# Side chains at the interface between a minibinder and an N-acetyltransferase

The target is [ribosomal protein bS18]-alanine N-acetyltransferase from Mycoplasmatota: MIRLMTTKDIKAVVLLEEEAFSESLGYDFIEKEIKEHPFAYYYVLEENHEIKGYIGLWINDEVGQVVNFLVKKAYQRLGFGKELLTYAMGVFKEHRVGVITLEVRESNHKAISLYESFGFHQSHKRKNYYKDEDALVLLWRD

The starting design is a 74-residue minibinder: SPITREEVREVLERAKKIVEERVRKENTPRLQRVLGWVRYIESAFNDPDWRTQWIYESILLMIRFVFFILALMN

Predicted structure:
């Protein structure tokens, strides 16, 4: 089941981030994002009383961005990533978003392939933006 | 290479100036929503506990989204 993230989910989300990246945005940052951010929308995938992944979106009028997208490693390749992104595209449609952007590590070929299967296309690259690699900018247009 | 606080400050101040100037010239509900974003970003940047590399990356991403929105409005 995919649903809005609440404060009760934040500890589980921090643990997911730490497992995947050895770091996290942190409890207080995520709490501020879900309580106070004027255009942030965070959703969790919960099954069997476990948070298995999450996706974060920014929506400002007709413009959207996918800002966070994570599936727990143990549950990858089971279609949960596609399920979360399908849900997110539905949210963008409900808000009448006509343009969506995102940034992804150039080496993350699986994520890039997934985004491209939803109609995102490569726009440009930001060289040396991350500590260890370039960021690829993808765009989707209605 | 690590993102410095000064690099983030410079980009934030430029975004603030551009949005505030546009609001001064034509104060529309659309521009007010963009200004609201800038004010949120400034609040996050000024938080003394929010100075990790990942938070700086998130703040820069927010600022780039502001610039992206402004470009689409032209």
């Amino acid at each position: 089941m995919i649903r809005l993230m609440t404060t009760k989910d934040i500890k589980a989300v921090v643990l997911l981030e730490e497992e995947a990246f050895s770091e996290s945005l942190g409890y207080d940052f995520i709490e501020k994002e879900i309580k106070e951010h004027p255009f942030a929308y965070y959703y969790v995938l919960e099954e069997n009383h476990e948070i298995k992944g999450y996706i974060g979106l920014w929506i400002n009028d007709e413009v959207g961005q996918v800002v966070n997208f994570l599936v727990k490693k143990a549950y990858q390749r089971l279609g949960f990533g596609k399920e979360l992104l399908t849900y997110a595209m539905g949210v963008f449609k409900e808000h009448r978003v006509g343009v969506i952007t995102l940034e992804v590590r150039e080496s993350n070929h699986k994520a890039i392939s997934l985004y491209e299967s939803f109609g995102f296309h490569q726009s440009h690259k930001r060289k040396n933006y991350y500590k260890d690699e370039d960021a690829l900018v993808l765009l989707w247009r209605d | 290479s690590p993102i410095t606080r000064e690099e983030v400050r410079e980009v934030l101040e430029r975004a603030k100036k551009i949005v505030e100037e546009r609001v001064r010239k034509e104060n529309t509900p659309r521009l007010q929503r963009v200004l609201g974003w800038v004010r949120y970003i400034e609040s996050a940047f000024n938080d003394p506990d929010w100075r990790t590399q990942w938070i700086y990356e998130s703040i820069l991403l927010m600022i780039r989204f502001v610039f992206f929105i402004l470009a689409l409005m032209n």

The site on the target has three parts. Its strands present a largely nonpolar surface that includes W58, V63, V99 and L139. A helix and the loop after it contribute F29, K32, E33, H37 and F39. Other loops supply the acidic pair D61 and E62, the stretch from E23 to L25, and the tyrosines Y129 and Y130. The binder meets this site mainly with helices 2 and 3 and the loop between them.

All structures and binding effects here are predicted by computation, and none is measured. Each mutant is ranked against the template, meaning the best design so far, which at first is the starting design.

## Contacts with the target's loops and helix

E57V, applied to this binder, yields a looser predicted binder of the target. In the template, E57 on helix 3 rests against target Y130. The mutant has no reliable modelled pose, so its contacts are unknown. Valine is shorter, uncharged and less suited to a helix than glutamate, and any of these differences could contribute. E57 stays.

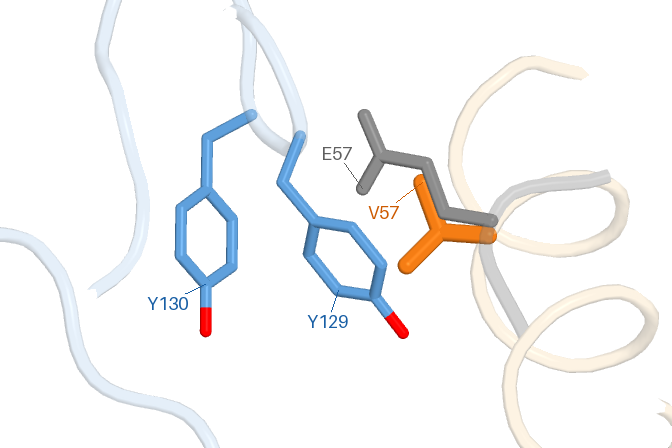
E57V beside target Y129 and Y130, with the old side chain in gray, the new one in orange and target residues in blue. In every panel, a dashed line is a polar contact in that particular model; the text goes by what most predictions agree on, which may be fewer bonds.

The short version for R33Y with L60N: likely much worse binding in the prediction. R33 on helix 2 forms a salt bridge with target D61, while L60 on helix 3 only grazes target Y129. The mutant cannot be placed on the target with confidence. Losing the charge pair is a plausible cause, but its cost cannot be separated from that of putting asparagine in a helix. Neither replacement is kept.

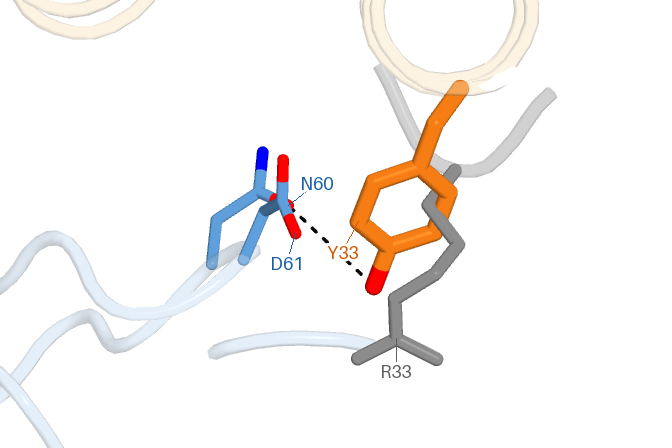
R33Y with target N60 and D61.

What is modelled next is Y40E, and it appears to impair binding. Y40 on helix 2 lies against target K32, E33, E36, H37 and P38, and hydrogen bonds to that same E33. No dependable pose emerges for the mutant. Glutamate removes the broad ring and would bring a negative charge near the target's glutamates, which probably makes it a poor fit. The template keeps Y40.

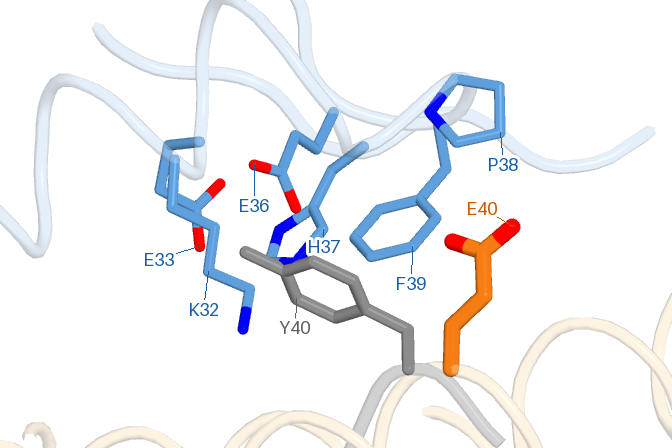
Y40E with target K32, E33, E36, H37, P38 and F39.

## Helix 3 on the target's strands

In predicted binding, E57N together with F68T makes the binder inferior to the template. Binder E57 normally contacts target Y130, and binder F68 covers a patch formed by target V63, V99, T101 and L139. How the mutant sits is uncertain. Threonine seems too small to cover that patch, but position 57 has already proved sensitive, so either replacement could be responsible. Both are dropped.

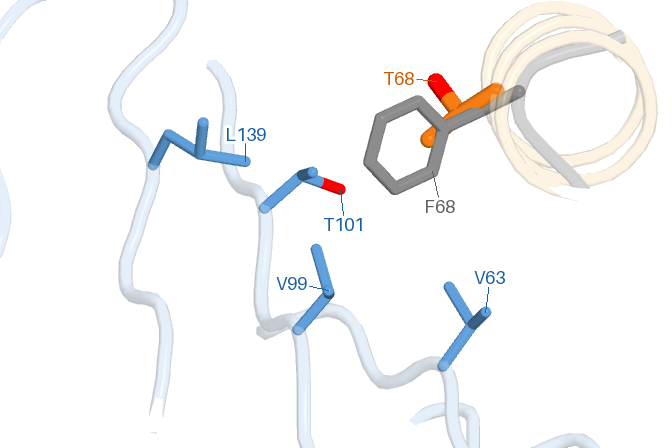
F68T with target V63, V99, T101 and L139.

With F65W, this binder is expected to grip the target less well. F65 on helix 3 nestles among target W58, V63, G64, Q65 and T101. The model offers no trustworthy arrangement for the mutant, so we can only infer that tryptophan's fused rings are too bulky or awkwardly shaped for this space. F65 remains.

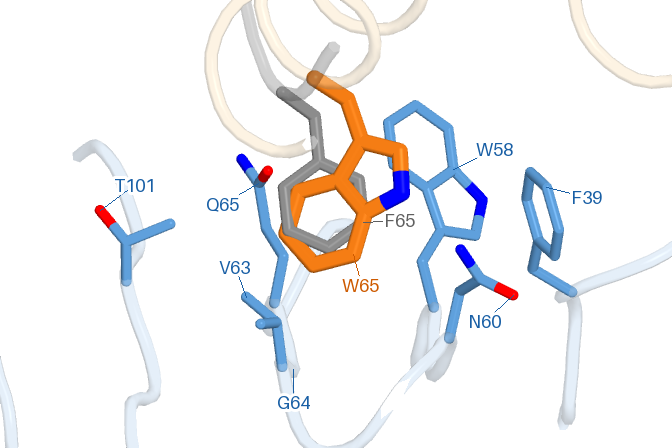
F65W among target F39, W58, N60, V63, G64, Q65 and T101.

## From helix 2 through the loop into helix 3

When W37F is introduced into the template, predicted binding improves greatly. W37 on helix 2 touches target H37, F39, W58 and N60. Phenylalanine keeps the contacts with target H37 and F39 and gives up the others, so the contacts alone do not explain the gain. Perhaps the smaller ring preserves the useful aromatic packing while letting the helix settle more comfortably. This mutant becomes the template.

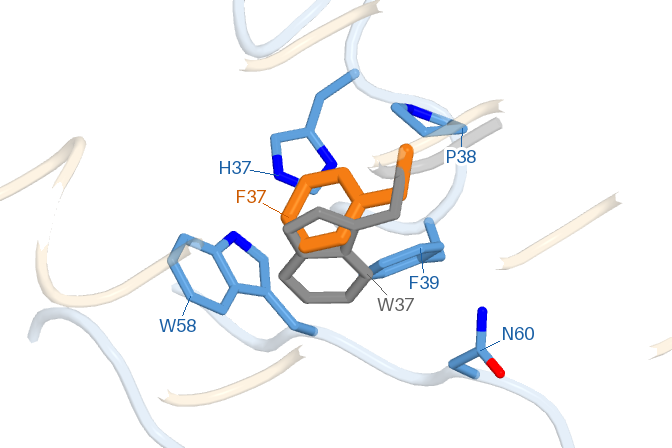
W37F with target H37, P38, F39, W58 and N60.

W50F, applied to this new template, yields a much tighter binder in the prediction. Position 50 lies in the loop between helices 2 and 3, and either ring meets target D28, F29 and K32. The differences appear elsewhere. Binder R30 gains a salt bridge with target E62 and loses a hydrogen bond to target N60, while binder A44 comes against target K32. Binder D49 also approaches the like-charged target D28. A small shift of the whole binder may bring benefits that outweigh this repulsion. W50F is carried forward.

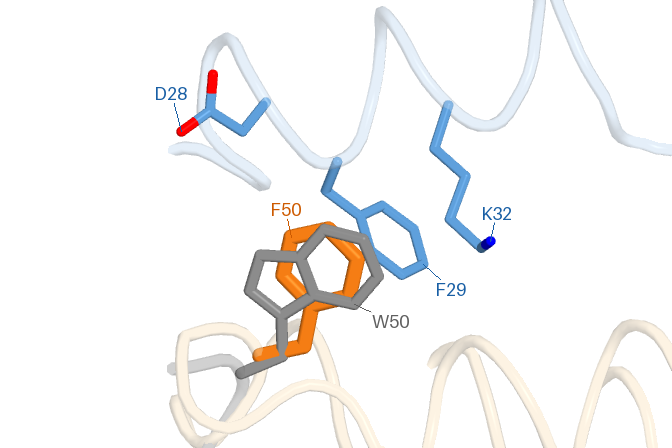
W50F with target D28, F29 and K32.

For V11R with W54V, the short version is that better binding is predicted. Position 11 on helix 1 makes no lasting target contact as either residue. W54 on helix 3 spreads across target E17, F21, E23, S24 and L25, of which valine touches only E23 and L25. Binder E57 also ends up near the like charge of target E23. A compact side chain may suit this loop, although an indirect effect of binder R11 cannot be excluded. Both replacements join the template.

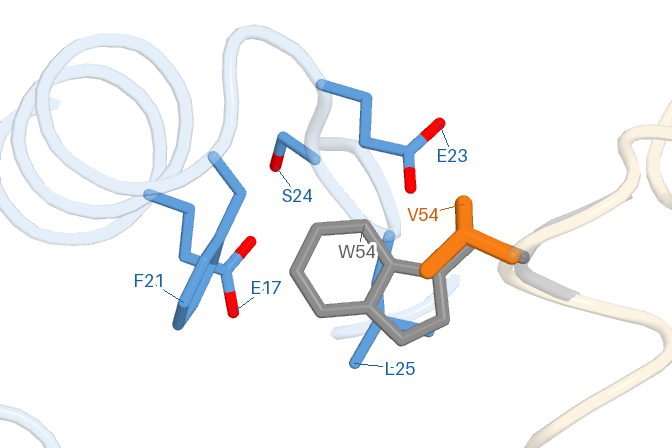
W54V with target E17, F21, E23, S24 and L25.

## The middle of helix 3

In terms of modelled binding, L60S with M62Y makes the binder far inferior to the template. Position 60 has no stable target contact before or after. Binder M62 leans on target W58, and tyrosine keeps that contact while reaching target F29 and hydrogen bonding to target E33. Binder Y40 also gains packing against target E33, but binder S58 loses target F29 and binder L61 loses target E103. The larger ring may displace helix 3, or serine may destabilize it. Added contacts do not guarantee a better design, and neither replacement is kept.

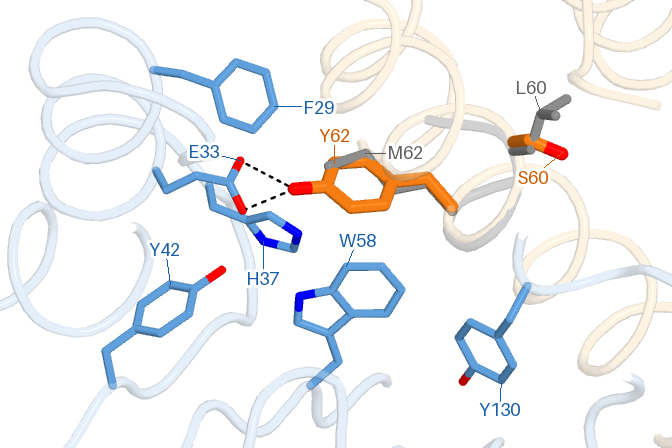
M62Y and L60S with target F29, E33, H37, Y42, W58 and Y130.

With L61A, this binder is predicted to grip the target about as well as before. Leucine reaches target W58, Q65, V67 and E103, of which alanine retains only W58. Meanwhile binder M62 picks up target H37, and binder F65 loses target T101. The leucine apparently contributes less than its contacts suggest, or the rearrangement compensates for it. The template keeps L61.

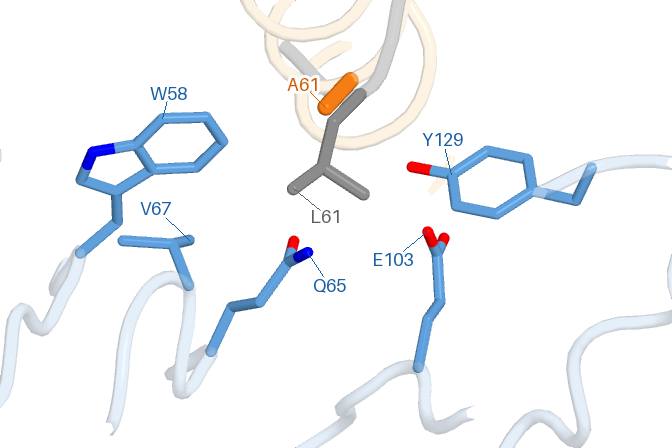
L61A with target W58, Q65, V67, E103 and Y129.

## The polar contacts of helix 2

When R33G and S43Y are introduced together, computed binding declines sharply. In the template, binder R33 pairs with target D61 and binder S43 hydrogen bonds to target K32. The mutant finds no convincing position on the target. Glycine removes the charge and tends to loosen a helix, while tyrosine may crowd the space that serine occupies. The two effects cannot be told apart here, and both replacements are discarded.

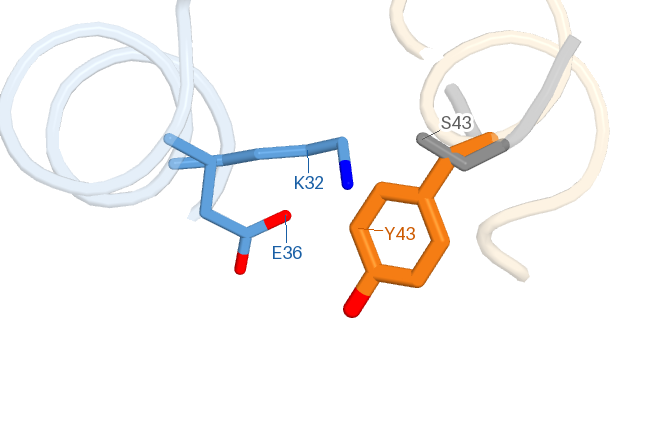
S43Y, laid onto the template's pose, with target K32 and E36.

Applying Y40D and V54T yields a far looser predicted binder. Binder Y40 lies along target K32, E36, H37 and P38 and hydrogen bonds to target E33, while binder V54 touches target E23 and L25. The mutant's pose is unresolved. Aspartate plausibly repeats the problem of Y40E by offering an acid to an acidic neighbourhood, though threonine's hydroxyl may also be unwelcome beside target L25. The template is unchanged.

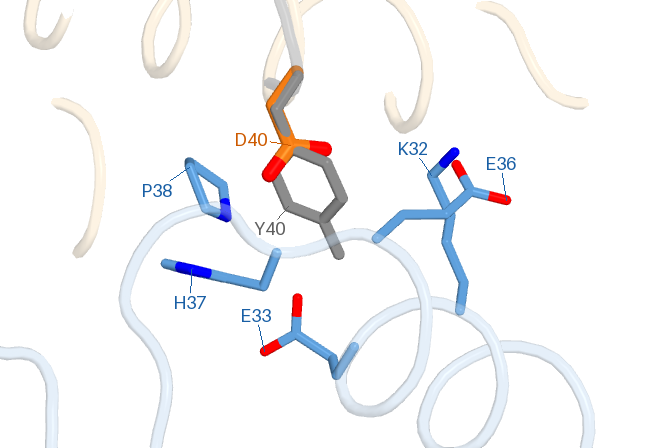
Y40D, laid onto the template's pose, with target K32, E33, E36, H37 and P38.

## The strand surface and the binder's N-terminus

The replacement modelled here is F65Y, and it appears to leave binding essentially unaffected. Tyrosine keeps the ring's contacts with target F39, W58, V63 and Q65, loses those with target G64 and T101, and hydrogen bonds to the backbone of target N60 and V63. The new bonds may just repay the lost packing and the cost of taking a hydroxyl out of water. Together with F65W, this suggests a space sized for a single ring. F65 is retained.

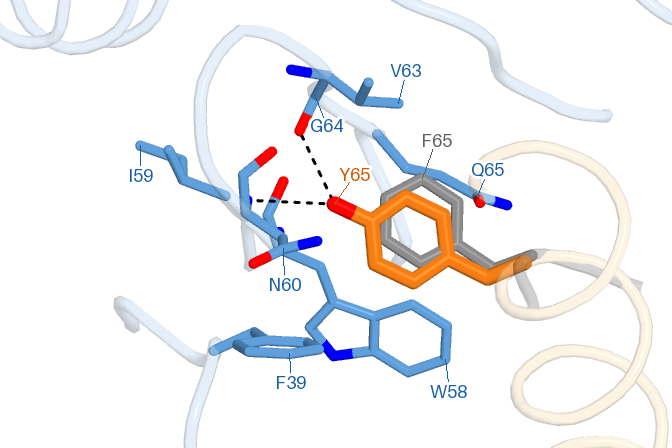
F65Y with target F39, W58, I59, N60, V63, G64 and Q65.

As for S1K, it puts the binder on par with the template in predicted binding. Serine at the binder's N-terminus only brushes target Y130, whereas the longer lysine lies against it. Elsewhere, binder F65 loses contact with target T101. Chain ends are often mobile, which may be why the added contact brings no clear benefit. The replacement is not adopted.

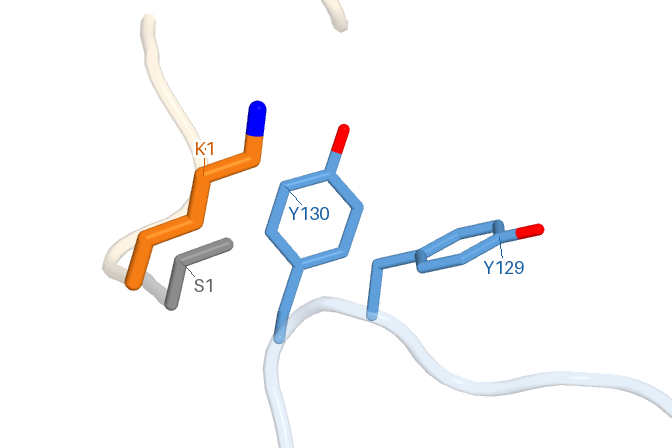
S1K with target Y129 and Y130.

## Along the binding face of helices 2 and 3

With S43G, the binder's computed grip on the target stays about the same. Serine's hydrogen bond to target K32 disappears, and glycine makes no lasting contact in its place. Binder Y40 also loses its hydrogen bond to target E33, and binder F65 its contact with target T101. These hydrogen bonds therefore seem dispensable. The earlier drop with R33G and S43Y probably reflects the change at position 33 or the bulk of tyrosine more than the absence of serine. S43 stays.

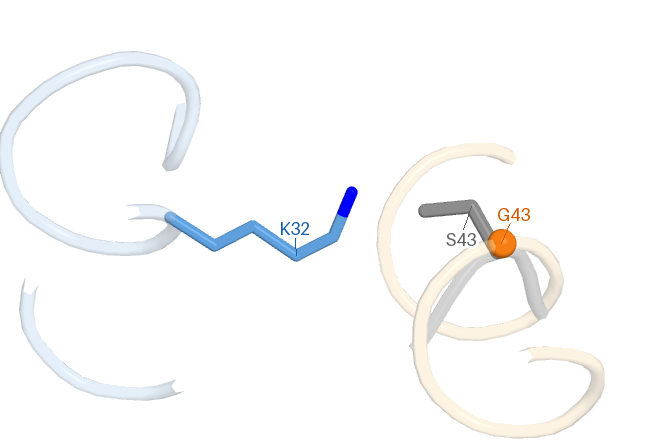
S43G beside target K32.

When R30M and V34F enter the template, predicted binding falls steeply. Binder R30 forms salt bridges with target D61 and E62 and, in this template, a hydrogen bond to target N60. Methionine merely rests on target D61. Position 34 on the same helix only skims target N60 as valine, and target F39 and N60 as phenylalanine. Helix 3 is affected too: binder L61 loses target E103, binder F65 loses target F39 and T101, and binder M62 gains target H37. The lost charge pairing is a likely cause, but the added ring may also disturb the fit. Neither replacement is kept.

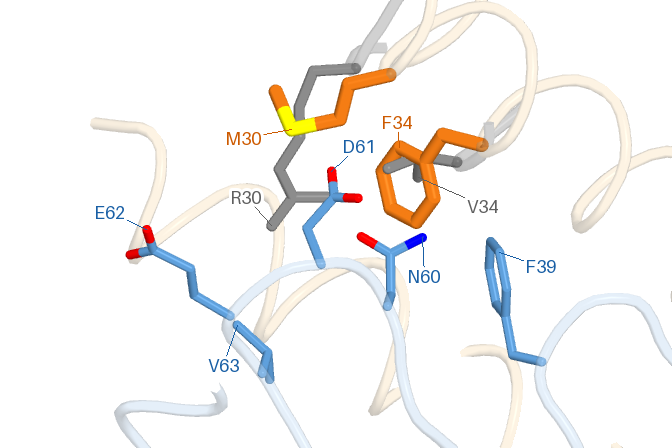
R30M and V34F with target F39, N60, D61, E62 and V63.

A15V with L61A yields a binder predicted to be equivalent to the template. Position 15 on helix 1 has no persistent target contact in either form. Alanine at position 61 again holds only target W58, and binder M62 again gains target H37. Binder V54 loses target E23, and binder F65 loses target T101. The result agrees with L61A alone and suggests that valine is tolerated at position 15. The template stays as it is.

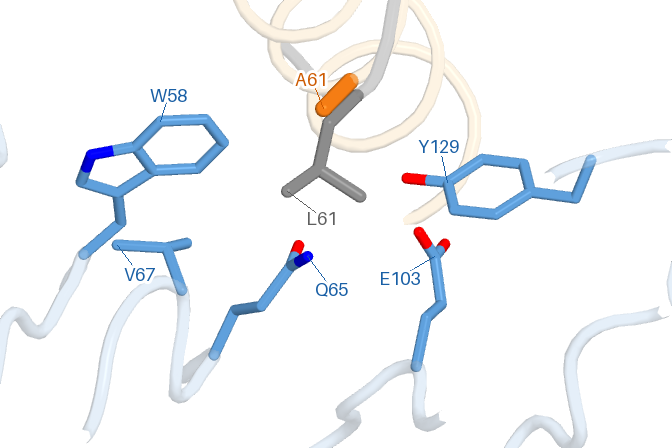
L61A with target W58, Q65, V67, E103 and Y129.

The short version for Y40N: much weaker binding is expected. The replacement removes the ring that lies on target K32, E36, H37 and P38, along with the hydroxyl available to target E33, and no reliable pose results. Asparagine is neutral, so charge repulsion cannot explain every loss at position 40. Since the S43G mutant loses the hydrogen bond to target E33 without evident cost, the ring's packing is probably what matters most. Y40 is retained.

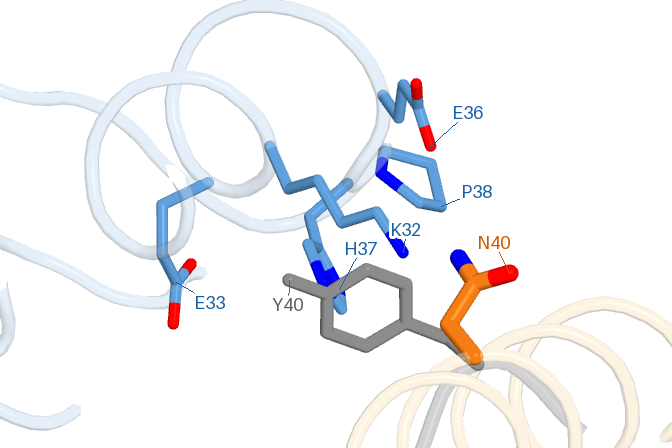
Y40N with target K32, E33, E36, H37 and P38.

## The whole interface

The best design of the series carries V11R, W37F, W50F and W54V. It ranks far above the starting design in predicted binding, and its interface is modelled with confidence.

Its sequence is: SPITREEVRERLERAKKIVEERVRKENTPRLQRVLGFVRYIESAFNDPDFRTQVIYESILLMIRFVFFILALMN

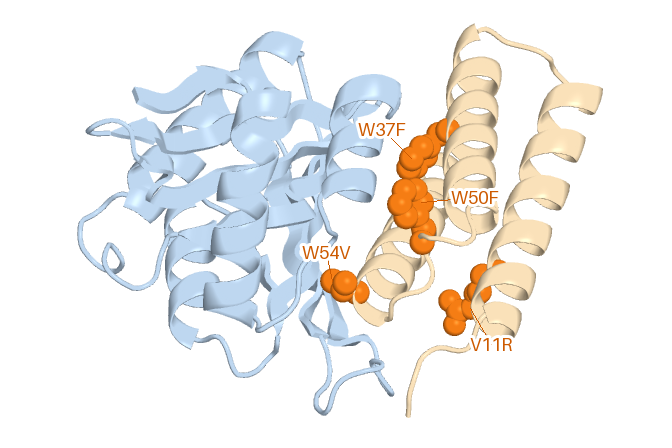
The whole final complex, with the target in pale blue, the binder in pale orange and the side chains that differ from the start as orange spheres.

For this target, the predictions favor aromatic side chains of a particular size. Phenylalanine does much better than tryptophan at binder position 37, against target H37 and F39, and at position 50, against target F29 and K32. Position 65, on the target's strands, accepts phenylalanine or tyrosine but does worse with tryptophan. Position 40 favors tyrosine over each smaller polar side chain tried.

Evidence from paired replacements is less direct. It supports arginines at binder positions 30 and 33, facing the target's acidic loop, along with a compact valine at 54, methionine at 62 and phenylalanine over the nonpolar patch at 68. Glutamate is worth keeping at position 57, where valine alone is unfavorable and where the final model shows a salt bridge with target K131. There is more freedom at binder positions 1, 43 and 61, which tolerate lysine, glycine and alanine respectively.

The predictions argue against oversized rings, against removing the ring at position 40, and probably against neutralizing the arginines opposite target D61 and E62. They favor side chains that match the shape and charge of the site, even where a larger one would touch more of it.